Designing a nanobody against a bacterial Xaa-Pro dipeptidyl-peptidase-like protein

A tyrosine on a loop, set between a leucine and two glycines, marks the binding site on this target, a bacterial Xaa-Pro dipeptidyl-peptidase-like domain-containing protein. All structures and binding changes here are computed predictions, not laboratory measurements.

Target sequence: MKSHVTIHCKNIQLESILQEKDNQRAVIICHPHPLYGGNMDNPVVMTIAESFFEKGFTTLRFNFRGTCNSTGMFDDGNGEQEDVKAVMSWLNEQGYKKISLAGYSFGARMNALVVSKGCEIEDHVMVSPPVGFMSFDDIEKMPSTGLIVTGSNDEIAPSDLVQDHIHRWRIAPSYQIVEDCDHFYSGCLGKLKIVLTDYLFEK

Starting nanobody: QVQLVESGGGLVQPRGSLRLSCAASGFTSRIIIMSWYRQAPGKEREMVSTIISPNDKKNYSDSVKGRFTISRDNAKNTVYLHMNSLKPEDTAVYYCNAYSFSDRPWGQGTQVTVSS

The predicted pose of the binder on its target:
């Protein structure tokens, strides 16, 4: 069942879409940079949501503060971390006990910050974390991270830089490089879906 | 509507110079990457140069390094390709491309012809 909901982060109203399937497991999917045109309807965000939904997860997509119908203003990653935590709290209040985080580009950066600071989650999936565009040097640990994906032609999340950060964090996620895909997954959404589906099948 | 308009192409002698311009309009969001590509008759379209926001990281194909320079004017939403030391093998239609999370338009192209 698909529901449009408004989730509050203090005085900020977050436009959200909940798609219910499991009553225990939920995933939050965080969108790419809103100043560069990112929002919850981005095709990569939708592909992530579809992959999790098909594997039995309740999915929640939302627009960060200042994006589309969400109130407030872009806060350079500070308020956006609070938005993630508010959405997690709302899902917990709805009865979801097993909450996962998935993020694409900027959304992966926001989730990484939340996870690195000790927020308890079931699983953490990063699609094209923008290590070539935004600094991840302030993140020393990345617990609960099961999957990291980037494209072989991604100039914003270059595969060698992503690998360097995986080593620095001393984690062993499934790390998948999608051949001949750029940061935007142009013509590659099907390949991305296969990677996500294969990962989620193993769960 | 999102639009890219190239200009500045033409006929030039070997060792000559040209400046191509690509003006972007109709974008409601910032552009992450602006690129120049070219396609010579009977060949595949190939990357010439890219410029990546916000730090203006610039990349060039090996065939143009040291001869071509990409630059950007953010106030005008315009990217330039300064082409120096032109060679007959630089003859091609030059295309501009812009990338955001919402749009990936191509320009219609501008012809560059280097004759001997």
């Amino acid at each position: 069942m698909k529901s449009h909901v408004t989730i509050h982060c203090k005085n900020i109203q977050l436009e959200s879409i909940l798609q219910e399937k499991d009553n225990q497991r939920a995933v939050i999917i965080c969108h790419p940079h809103p100043l560069y045109g990112g929002n919850m309807d981005n095709p990569v965000v939708m592909t992530i949501a579809e992959s999790f939904f098909e594997k039995g997860f309740t999915t929640l997509r939302f627009n960060f503060r200042g994006t589309c119908n969400s109130t407030g203003m872009f806060d350079d990653g500070n308020g956006e971390q609070e938005d993630v935590k508010a959405v997690m709290s709302w899902l917990n209040e709805q009865g979801y006990k097993k909450i996962s985080l998935a993020g694409y580009s900027f959304g992966a950066r926001m989730n990484a910050l939340v996870v690195s600071k000790g927020c308890e989650i079931e699983d953490h999936v990063m699609v094209s974390p923008p290590v070539g565009f935004m600094s991840f040097d302030d993140i020393e640990k990345m617990p609960s991270t099961g999957l990291i994906v980037t494209g072989s032609n991604d100039e914003i999340a270059p595969s060698d830089l992503v690998q360097d950060h995986i080593h620095r964090w001393r984690i062993a996620p499934s790390y998948q490089i999608v051949e001949d895909c750029d940061h935007f997954y142009s013509g590659c959404l099907g390949k991305l879906k296969i990677v996500l589906t294969d990962y989620l099948f193993e769960k | 509507q999102v639009q890219l308009v190239e200009s500045g192409g033409g006929l030039v002698q070997p060792r000559g110079s040209l400046r191509l311009s690509c003006a972007a309009s109709g974008f409601t969001s910032r552009i992450i990457i602006m690129s120049w590509y070219r396609q010579a008759p009977g060949k595949e379209r190939e990357m010439v140069s890219t410029i990546i926001s916000p730090n203006d990281k610039k990349n060039y194909s090996d065939s143009v390094k040291g001869r071509f320079t990409i630059s950007r004017d953010n106030a005008k939403n315009t990217v330039y390709l300064h082409m120096n030391s032109l060679k007959p093998e630089d003859t091609a239609v030059y295309y501009c491309n812009a990338y955001s999370f919402s749009d990936r338009p191509w320009g219609q192209g501008t012809q560059v012809t280097v004759s001997s």

Numbering is sequential along each chain, with no antibody scheme. Mutations always name binder residues, and the partners they touch belong to the target. Of the nanobody's three binding loops, CDR1 starts against target Leu35, Tyr36 and Phe184, CDR2 meets Phe133 and Glu155, and CDR3 reaches a pocket lined by Pro32, Tyr36, Gly37, Gly38, Tyr104, Ser105, His183 and Phe184. Each trial is made on the running best and compared with it.

Trial 1. Binder Phe101 fills the pocket, Ser29 rests on Tyr36, and Asn59 and Ser100 graze the target. Does Ser29Arg/Asn59His/Ser100Tyr/Phe101Leu favour binding or disfavour it?

Prediction: It strongly disfavours it, and no reliable pose emerges. Leucine may fill the pocket less well than a ring, but any of the four mutations could contribute.

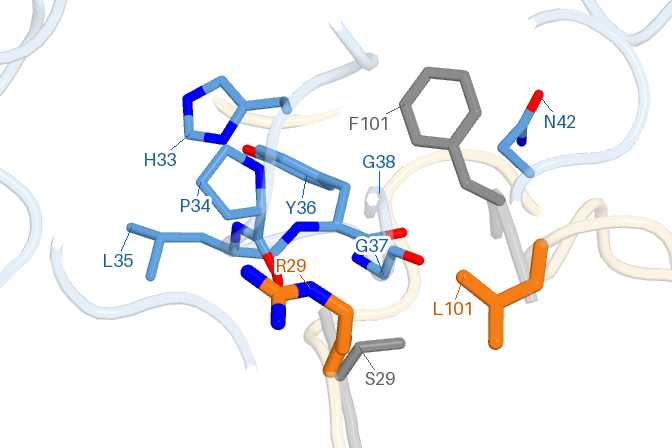
Phe101Leu and Ser29Arg laid onto the earlier pose near target Leu35 and Tyr36, with old side chains gray, new ones orange and target residues blue. Here and below, any dashes link polar atoms that lie close in one sampled model; only those that persist from model to model count as bonds in the text.

Trial 2. In CDR2, Pro54 lies against Phe133, while Lys57 has no steady partner. Does Pro54Val/Lys57Arg damage binding?

Prediction: It doesn't; binding improves, and this becomes the running best. Val54 stays on Phe133, and Arg57 hydrogen-bonds to the Glu155 backbone. Binder Ile52 shifts from Glu155 to Phe133, Thr50 meets Glu155, and Asn55 bonds to the Gly132 backbone, suggesting a better-seated loop.

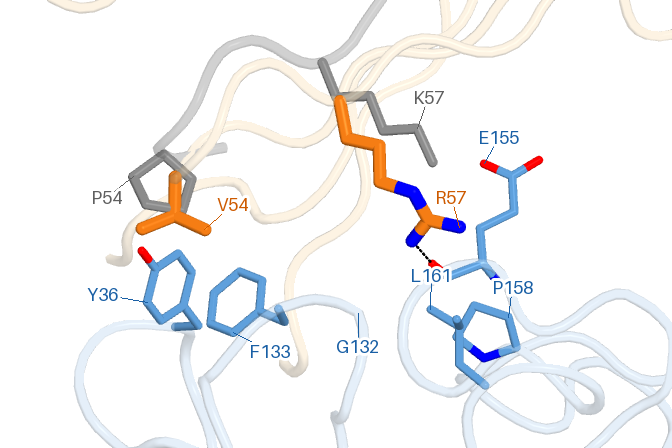
Pro54Val/Lys57Arg beside target Gly132, Phe133 and Glu155.

Trial 3. In CDR1, Arg30 touches Leu35 and Tyr36 and shares a backbone hydrogen bond with Leu35. If Arg30Ala is made, does binding suffer?

Prediction: Yes, it suffers. Alanine keeps the bond and the Tyr36 contact but stops packing against Leu35, though that loss alone may not explain the result.

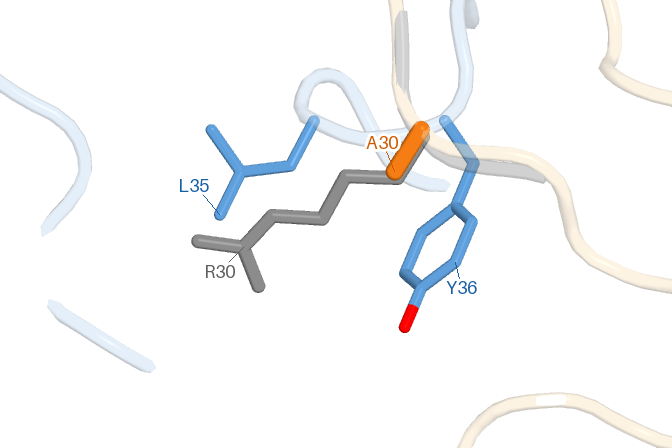
Arg30Ala beside target Leu35 and Tyr36.

Trial 4. Binder Ile52 sits against Phe133 and Ile156, and Arg57 bonds to the Glu155 backbone. Does Ile52His/Arg57Asn favour binding or disfavour it?

Prediction: It disfavours it heavily, leaving no dependable pose. Polar histidine may suit that greasy patch poorly, and asparagine may fall short of Glu155.

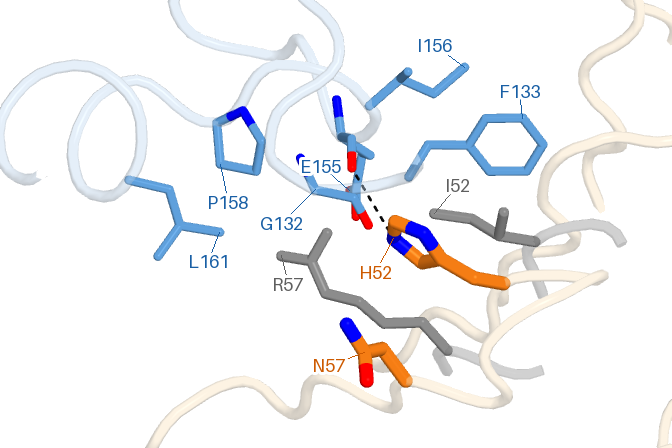
Ile52His/Arg57Asn near target Phe133, Glu155 and Ile156.

Trial 5. Binder Ile32 nestles among Tyr36, Phe133, Ile156 and Phe184. Arg30 holds Leu35, Ser102 grazes Gly37, and Arg104 bonds to Ser186. Does Arg30Ile/Ile32Glu/Ser102Gln/Arg104Tyr damage binding?

Prediction: It does, severely, and the nanobody cannot be placed with confidence. Burying glutamate's charge among hydrophobic side chains is a plausible cause, though it is not tested alone.

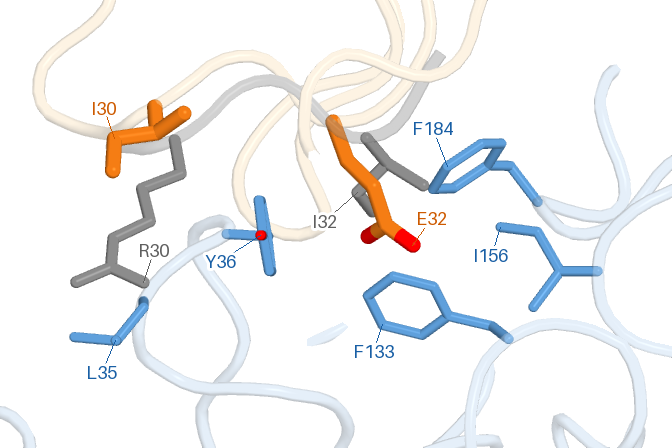
Ile32Glu and Arg30Ile near target Tyr36, Phe133 and Phe184.

Trial 6. Binder Ser29 touches Tyr36, Phe101 occupies the pocket, and Met34 and Asp103 lack steady contacts. If Ser29Phe/Met34Thr/Phe101Tyr/Asp103Glu is made, does binding suffer?

Prediction: No, it improves, and all four mutations join the running best. Phe29 covers Leu35, Tyr36 and Gly37, while Tyr101 keeps the pocket contacts and adds hydrogen bonds to Ser105 and His183. Thr34 and Glu103 still have no partner. Wider packing or the new bonds may help, but the credit cannot be divided.

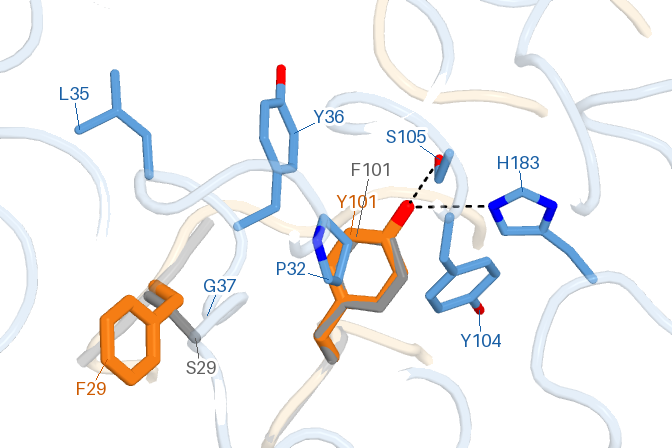
Phe101Tyr and Ser29Phe with target Leu35, Tyr36, Ser105 and His183.

Trial 7. Binder Ile32 lies in its hydrophobic cluster, Thr50 bonds to Glu155, and Ile52 and Val54 meet Phe133. Does Ile32Tyr/Thr50Tyr/Ile52Asn/Val54Ile favour binding or disfavour it?

Prediction: It strongly disfavours it. Tyr32 retains only Phe133, Tyr50 lacks the hydrogen bond, and Asn52 loses steady contact, although Ile54 stays on Phe133. The bulky rings may prise the surfaces apart.

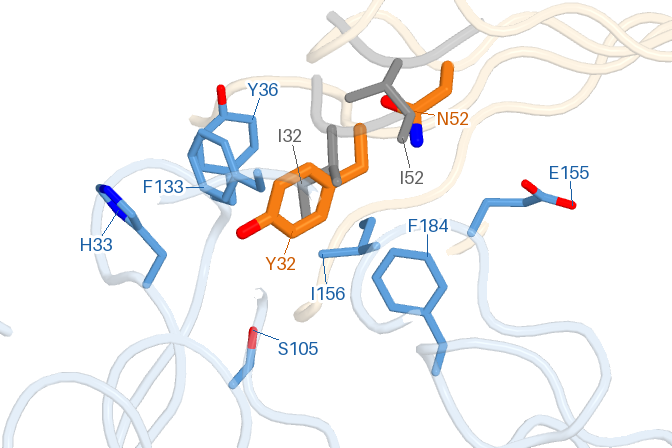
Ile32Tyr and Ile52Asn with target Phe133, Ile156 and Phe184.

Trial 8. Binder Phe29 covers the Tyr36 loop, Val54 meets Phe133, Ser100 skims Phe184, and Tyr101 fills the pocket. Does Phe29Pro/Val54Gly/Ser100Gly/Tyr101Trp damage binding?

Prediction: It does; binding suffers greatly. Trp101 bonds to target Tyr104 instead of Ser105 and His183, and leaves Gly37 and Gly38. Pro29 loses Leu35, and Gly54 loses Phe133. An oversized ring and thinner packing may both matter.

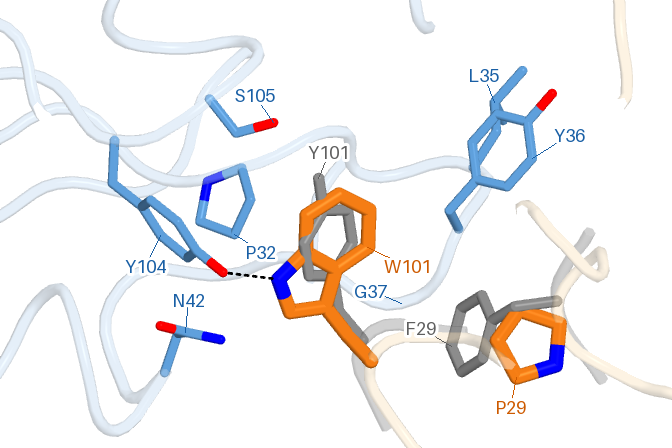
Tyr101Trp and Phe29Pro with target Tyr36, Tyr104 and Ser105.

Trial 9. In CDR3, Tyr99 leans on Phe184. If Tyr99Ala is made, does binding suffer?

Prediction: No, it actually improves, and Ala99 enters the running best. Alanine still touches Phe184, while binder Ile33 gains Ile156 and Tyr101 packs against Ser105. Removing the ring probably lets its neighbours settle closer.

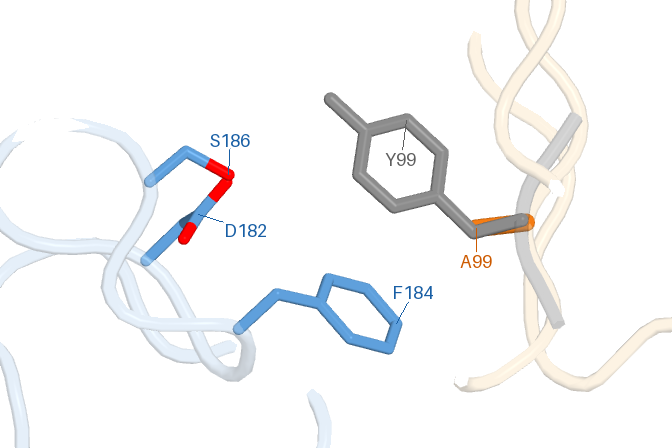
Tyr99Ala beside target Asp182, Phe184 and Ser186.

Trial 10. Binder Phe29 and Arg30 cover Leu35 and Tyr36, Arg57 now rests on Gly132, and Asn59 bonds to Glu155. Does Phe29Gln/Arg30Lys/Arg57Lys/Asn59His favour binding or disfavour it?

Prediction: It disfavours it. Lys30 preserves arginine's contacts, but Gln29 loses Leu35, Lys57 loses Gly132, and His59 touches Glu155 without bonding. These losses apparently outweigh gains such as a bond from Thr50 to Glu155.

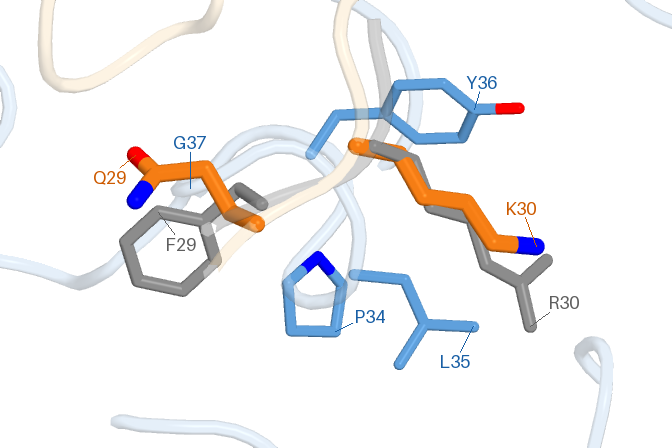
Phe29Gln and Arg30Lys beside target Leu35, Tyr36 and Gly37.

Trial 11. Binder Ile33 spans Glu155, Ile156 and Phe184, Asn55 bonds to the Gly132 backbone, and Ser53 and Ser100 make glancing contacts. Does Ile33Phe/Ser53Ala/Asn55Gly/Ser100Asp damage binding?

Prediction: It does, badly. Phe33 loses Glu155 and Gly55 loses the bond, while Ala53 and Asp100 remain marginal. Extra bulk in CDR1 and a looser CDR2 are possible reasons.

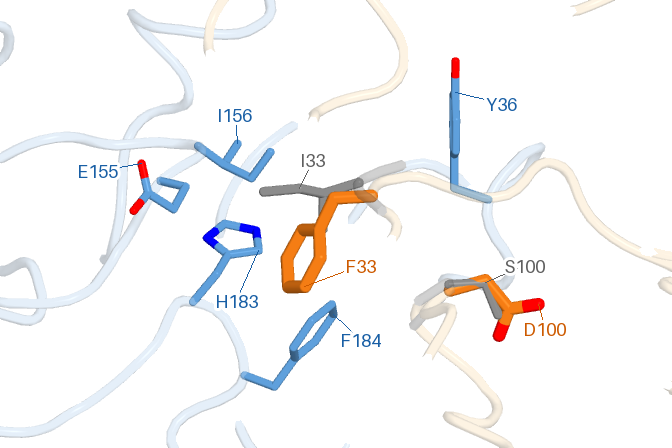
Ile33Phe and Ser100Asp near target Glu155, Ile156 and Phe184.

Trial 12. Binder Ile31 brushes Tyr36, and Ile52 presses on Phe133 and Ile156. If Ile31Thr/Ile52Val is made, does binding suffer?

Prediction: No, it holds about steady, and the running best is unchanged. Thr31 stays peripheral and Val52 keeps both partners, so a smaller branched hydrophobic residue seems sufficient.

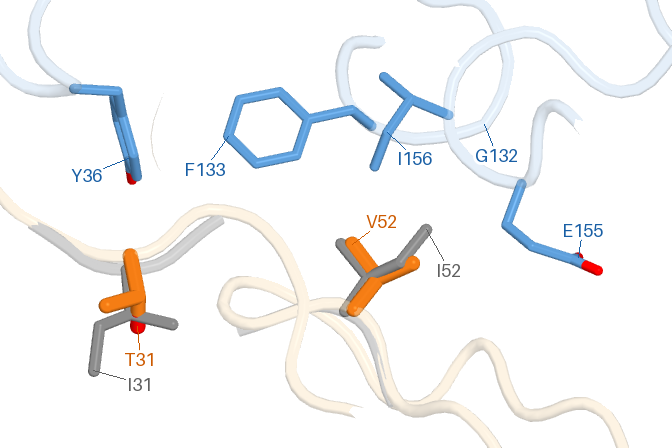
Ile31Thr/Ile52Val with target Tyr36, Phe133 and Ile156.

Trial 13. Binder Arg30 holds Leu35, Ile52 meets Phe133 and Ile156, Tyr101 fills the pocket, and Ser102 skims its rim. Does Arg30Ala/Ile52Arg/Tyr101His/Ser102Arg favour binding or disfavour it?

Prediction: It sharply disfavours it, with no trustworthy pose. Arg30Ala is already unfavourable alone, and a charge on the hydrophobic patch and a smaller ring in the pocket may add to the cost.

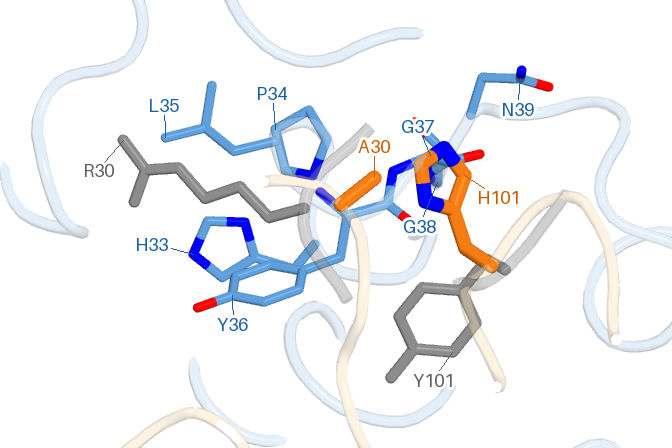
Tyr101His and Arg30Ala laid onto the earlier pose near target Leu35 and Tyr36.

Trial 14. Binder Ile32 and Ile33 both reach Ile156 and Phe184, Arg30 lies on Leu35 and Tyr36, and Arg57 touches Gly132. Does Arg30Ile/Ile32Val/Ile33Tyr/Arg57Phe damage binding?

Prediction: It does; binding drops steeply. Ile30 keeps the old contacts, but Val32 and Tyr33 both lose Ile156. Phe57 moves onto Glu155, which binder Asn59 releases. Disturbed central packing probably contributes.

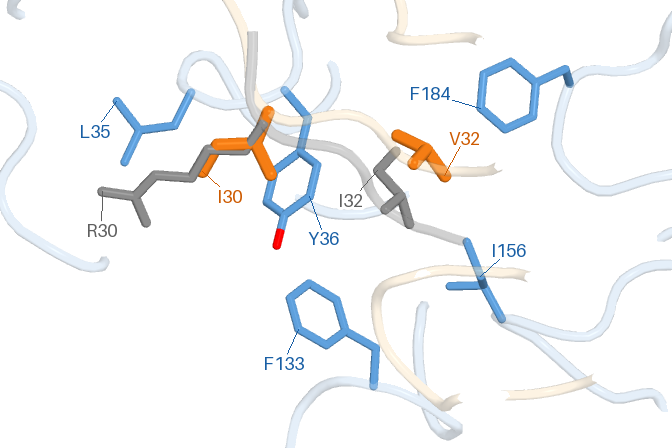
Ile32Val and Arg30Ile with target Tyr36, Phe133 and Ile156.

Trial 15. Binder Arg30 still bonds to the Leu35 backbone and lies over Leu35 and Tyr36. If Arg30Tyr is made, does binding suffer?

Prediction: No, it stays about level, and arginine is retained. Tyrosine makes the same contacts, suggesting that the positive charge is dispensable.

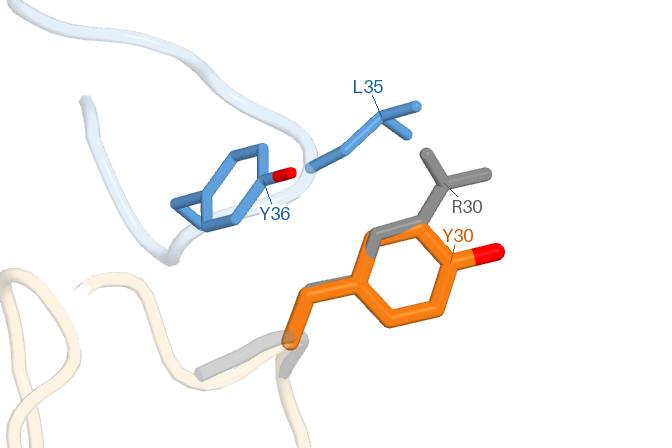
Arg30Tyr beside target Leu35 and Tyr36.

Trial 16. Binder Phe29 covers Leu35, Tyr36 and Gly37. Does Phe29Trp favour binding or disfavour it?

Prediction: Neither, it seems, so phenylalanine stays. Tryptophan keeps Tyr36 and Gly37 but gives up Leu35, a contact that appears optional for a large ring here.

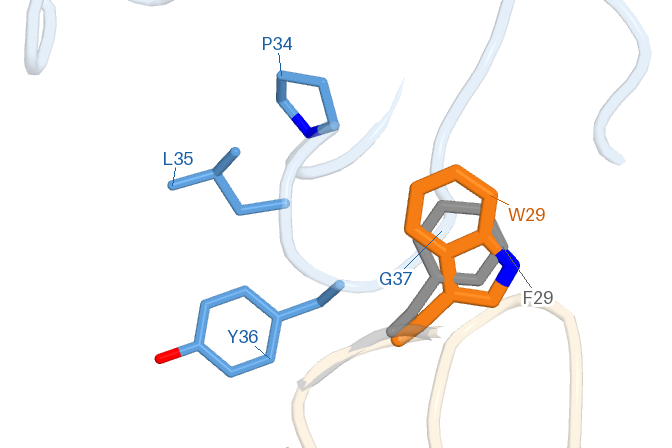
Phe29Trp beside target Leu35, Tyr36 and Gly37.

Trial 17. Binder Arg30 rests on Leu35 and Tyr36, and Tyr101 bonds to Ser105 and His183. Does Arg30Gly/Tyr101Phe damage binding?

Prediction: It doesn't; binding is roughly stable, and the running best stands. Phe101 fills the pocket without those two bonds, suggesting that the ring matters more than the hydroxyl. Gly30 keeps only its backbone bond. The contacts do not explain why this pair is tolerated when Arg30Ala is not.

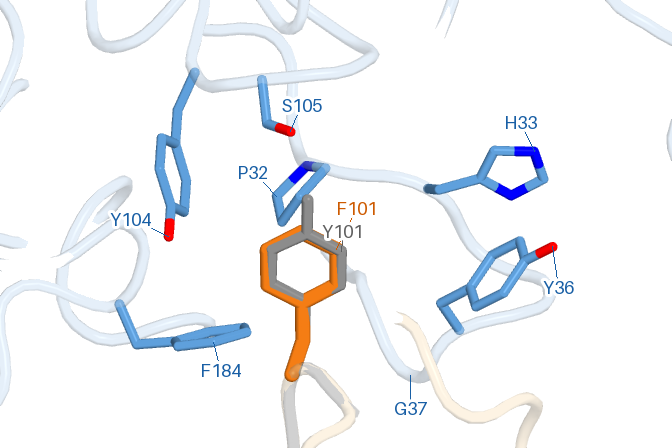
Tyr101Phe with target Tyr36, Tyr104, Ser105 and Phe184.

Trial 18. Binder Ile33 and Asn59 both contact Glu155, Val54 meets Phe133, and Tyr101 occupies the pocket. If Ile33Val/Val54Thr/Asn59Asp/Tyr101Leu is made, does binding suffer?

Prediction: Yes, greatly. Leu101 no longer reaches target Gly38, Tyr104, Ser105 or His183, and Val33 keeps only Phe184. Asp59 leaves Glu155, perhaps through charge repulsion. A new bond from Thr54 to the Phe133 backbone apparently cannot compensate.

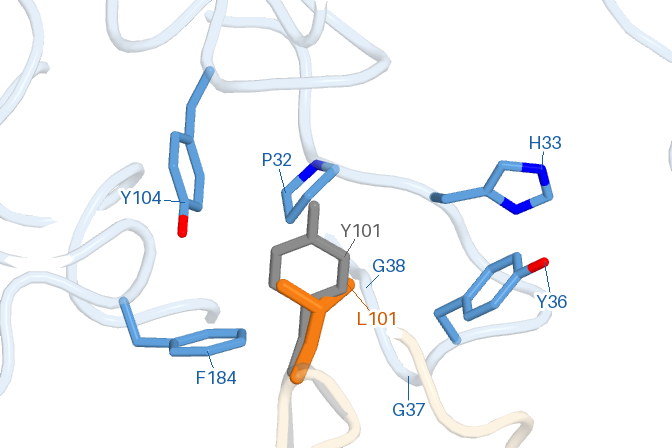
Tyr101Leu with target Pro32, Tyr36, Tyr104 and Phe184.

The overall best design comes from trial 9. It carries Ser29Phe/Met34Thr/Pro54Val/Lys57Arg/Tyr99Ala/Phe101Tyr/Asp103Glu, has a confidently modelled interface, and is predicted to bind far better than the start.

Final nanobody: QVQLVESGGGLVQPRGSLRLSCAASGFTFRIIITSWYRQAPGKEREMVSTIISVNDRKNYSDSVKGRFTISRDNAKNTVYLHMNSLKPEDTAVYYCNAASYSERPWGQGTQVTVSS

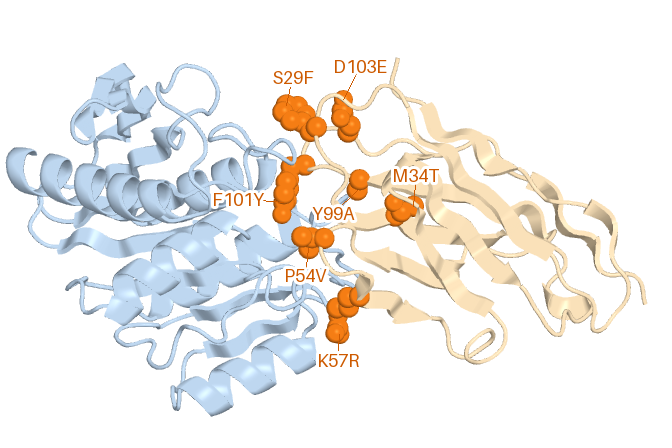
The whole final complex, with the target pale blue, the binder pale orange and side chains that differ from the start as orange spheres.

The predictions favour tyrosine or phenylalanine at binder position 101, filling the pocket while its backbone bonds to target Tyr36, and alanine over tyrosine at nearby position 99. In CDR1 they favour a large aromatic residue at 29, a backbone bond from 30 to Leu35, with arginine or tyrosine serving about equally, and isoleucines at 32 and 33 against Ile156 and Phe184. In CDR2 they favour branched hydrophobic residues at 52 and 54 on Phe133, with Asn55, Arg57 and Asn59 tending Gly132 and Glu155.

They disfavour Arg30Ala on its own. On the less certain evidence of combined mutations, they also argue against polar or charged residues at binder positions 32 and 52, large rings at 32 and 33, an acid facing target Glu155, and leucine, histidine or tryptophan in the pocket.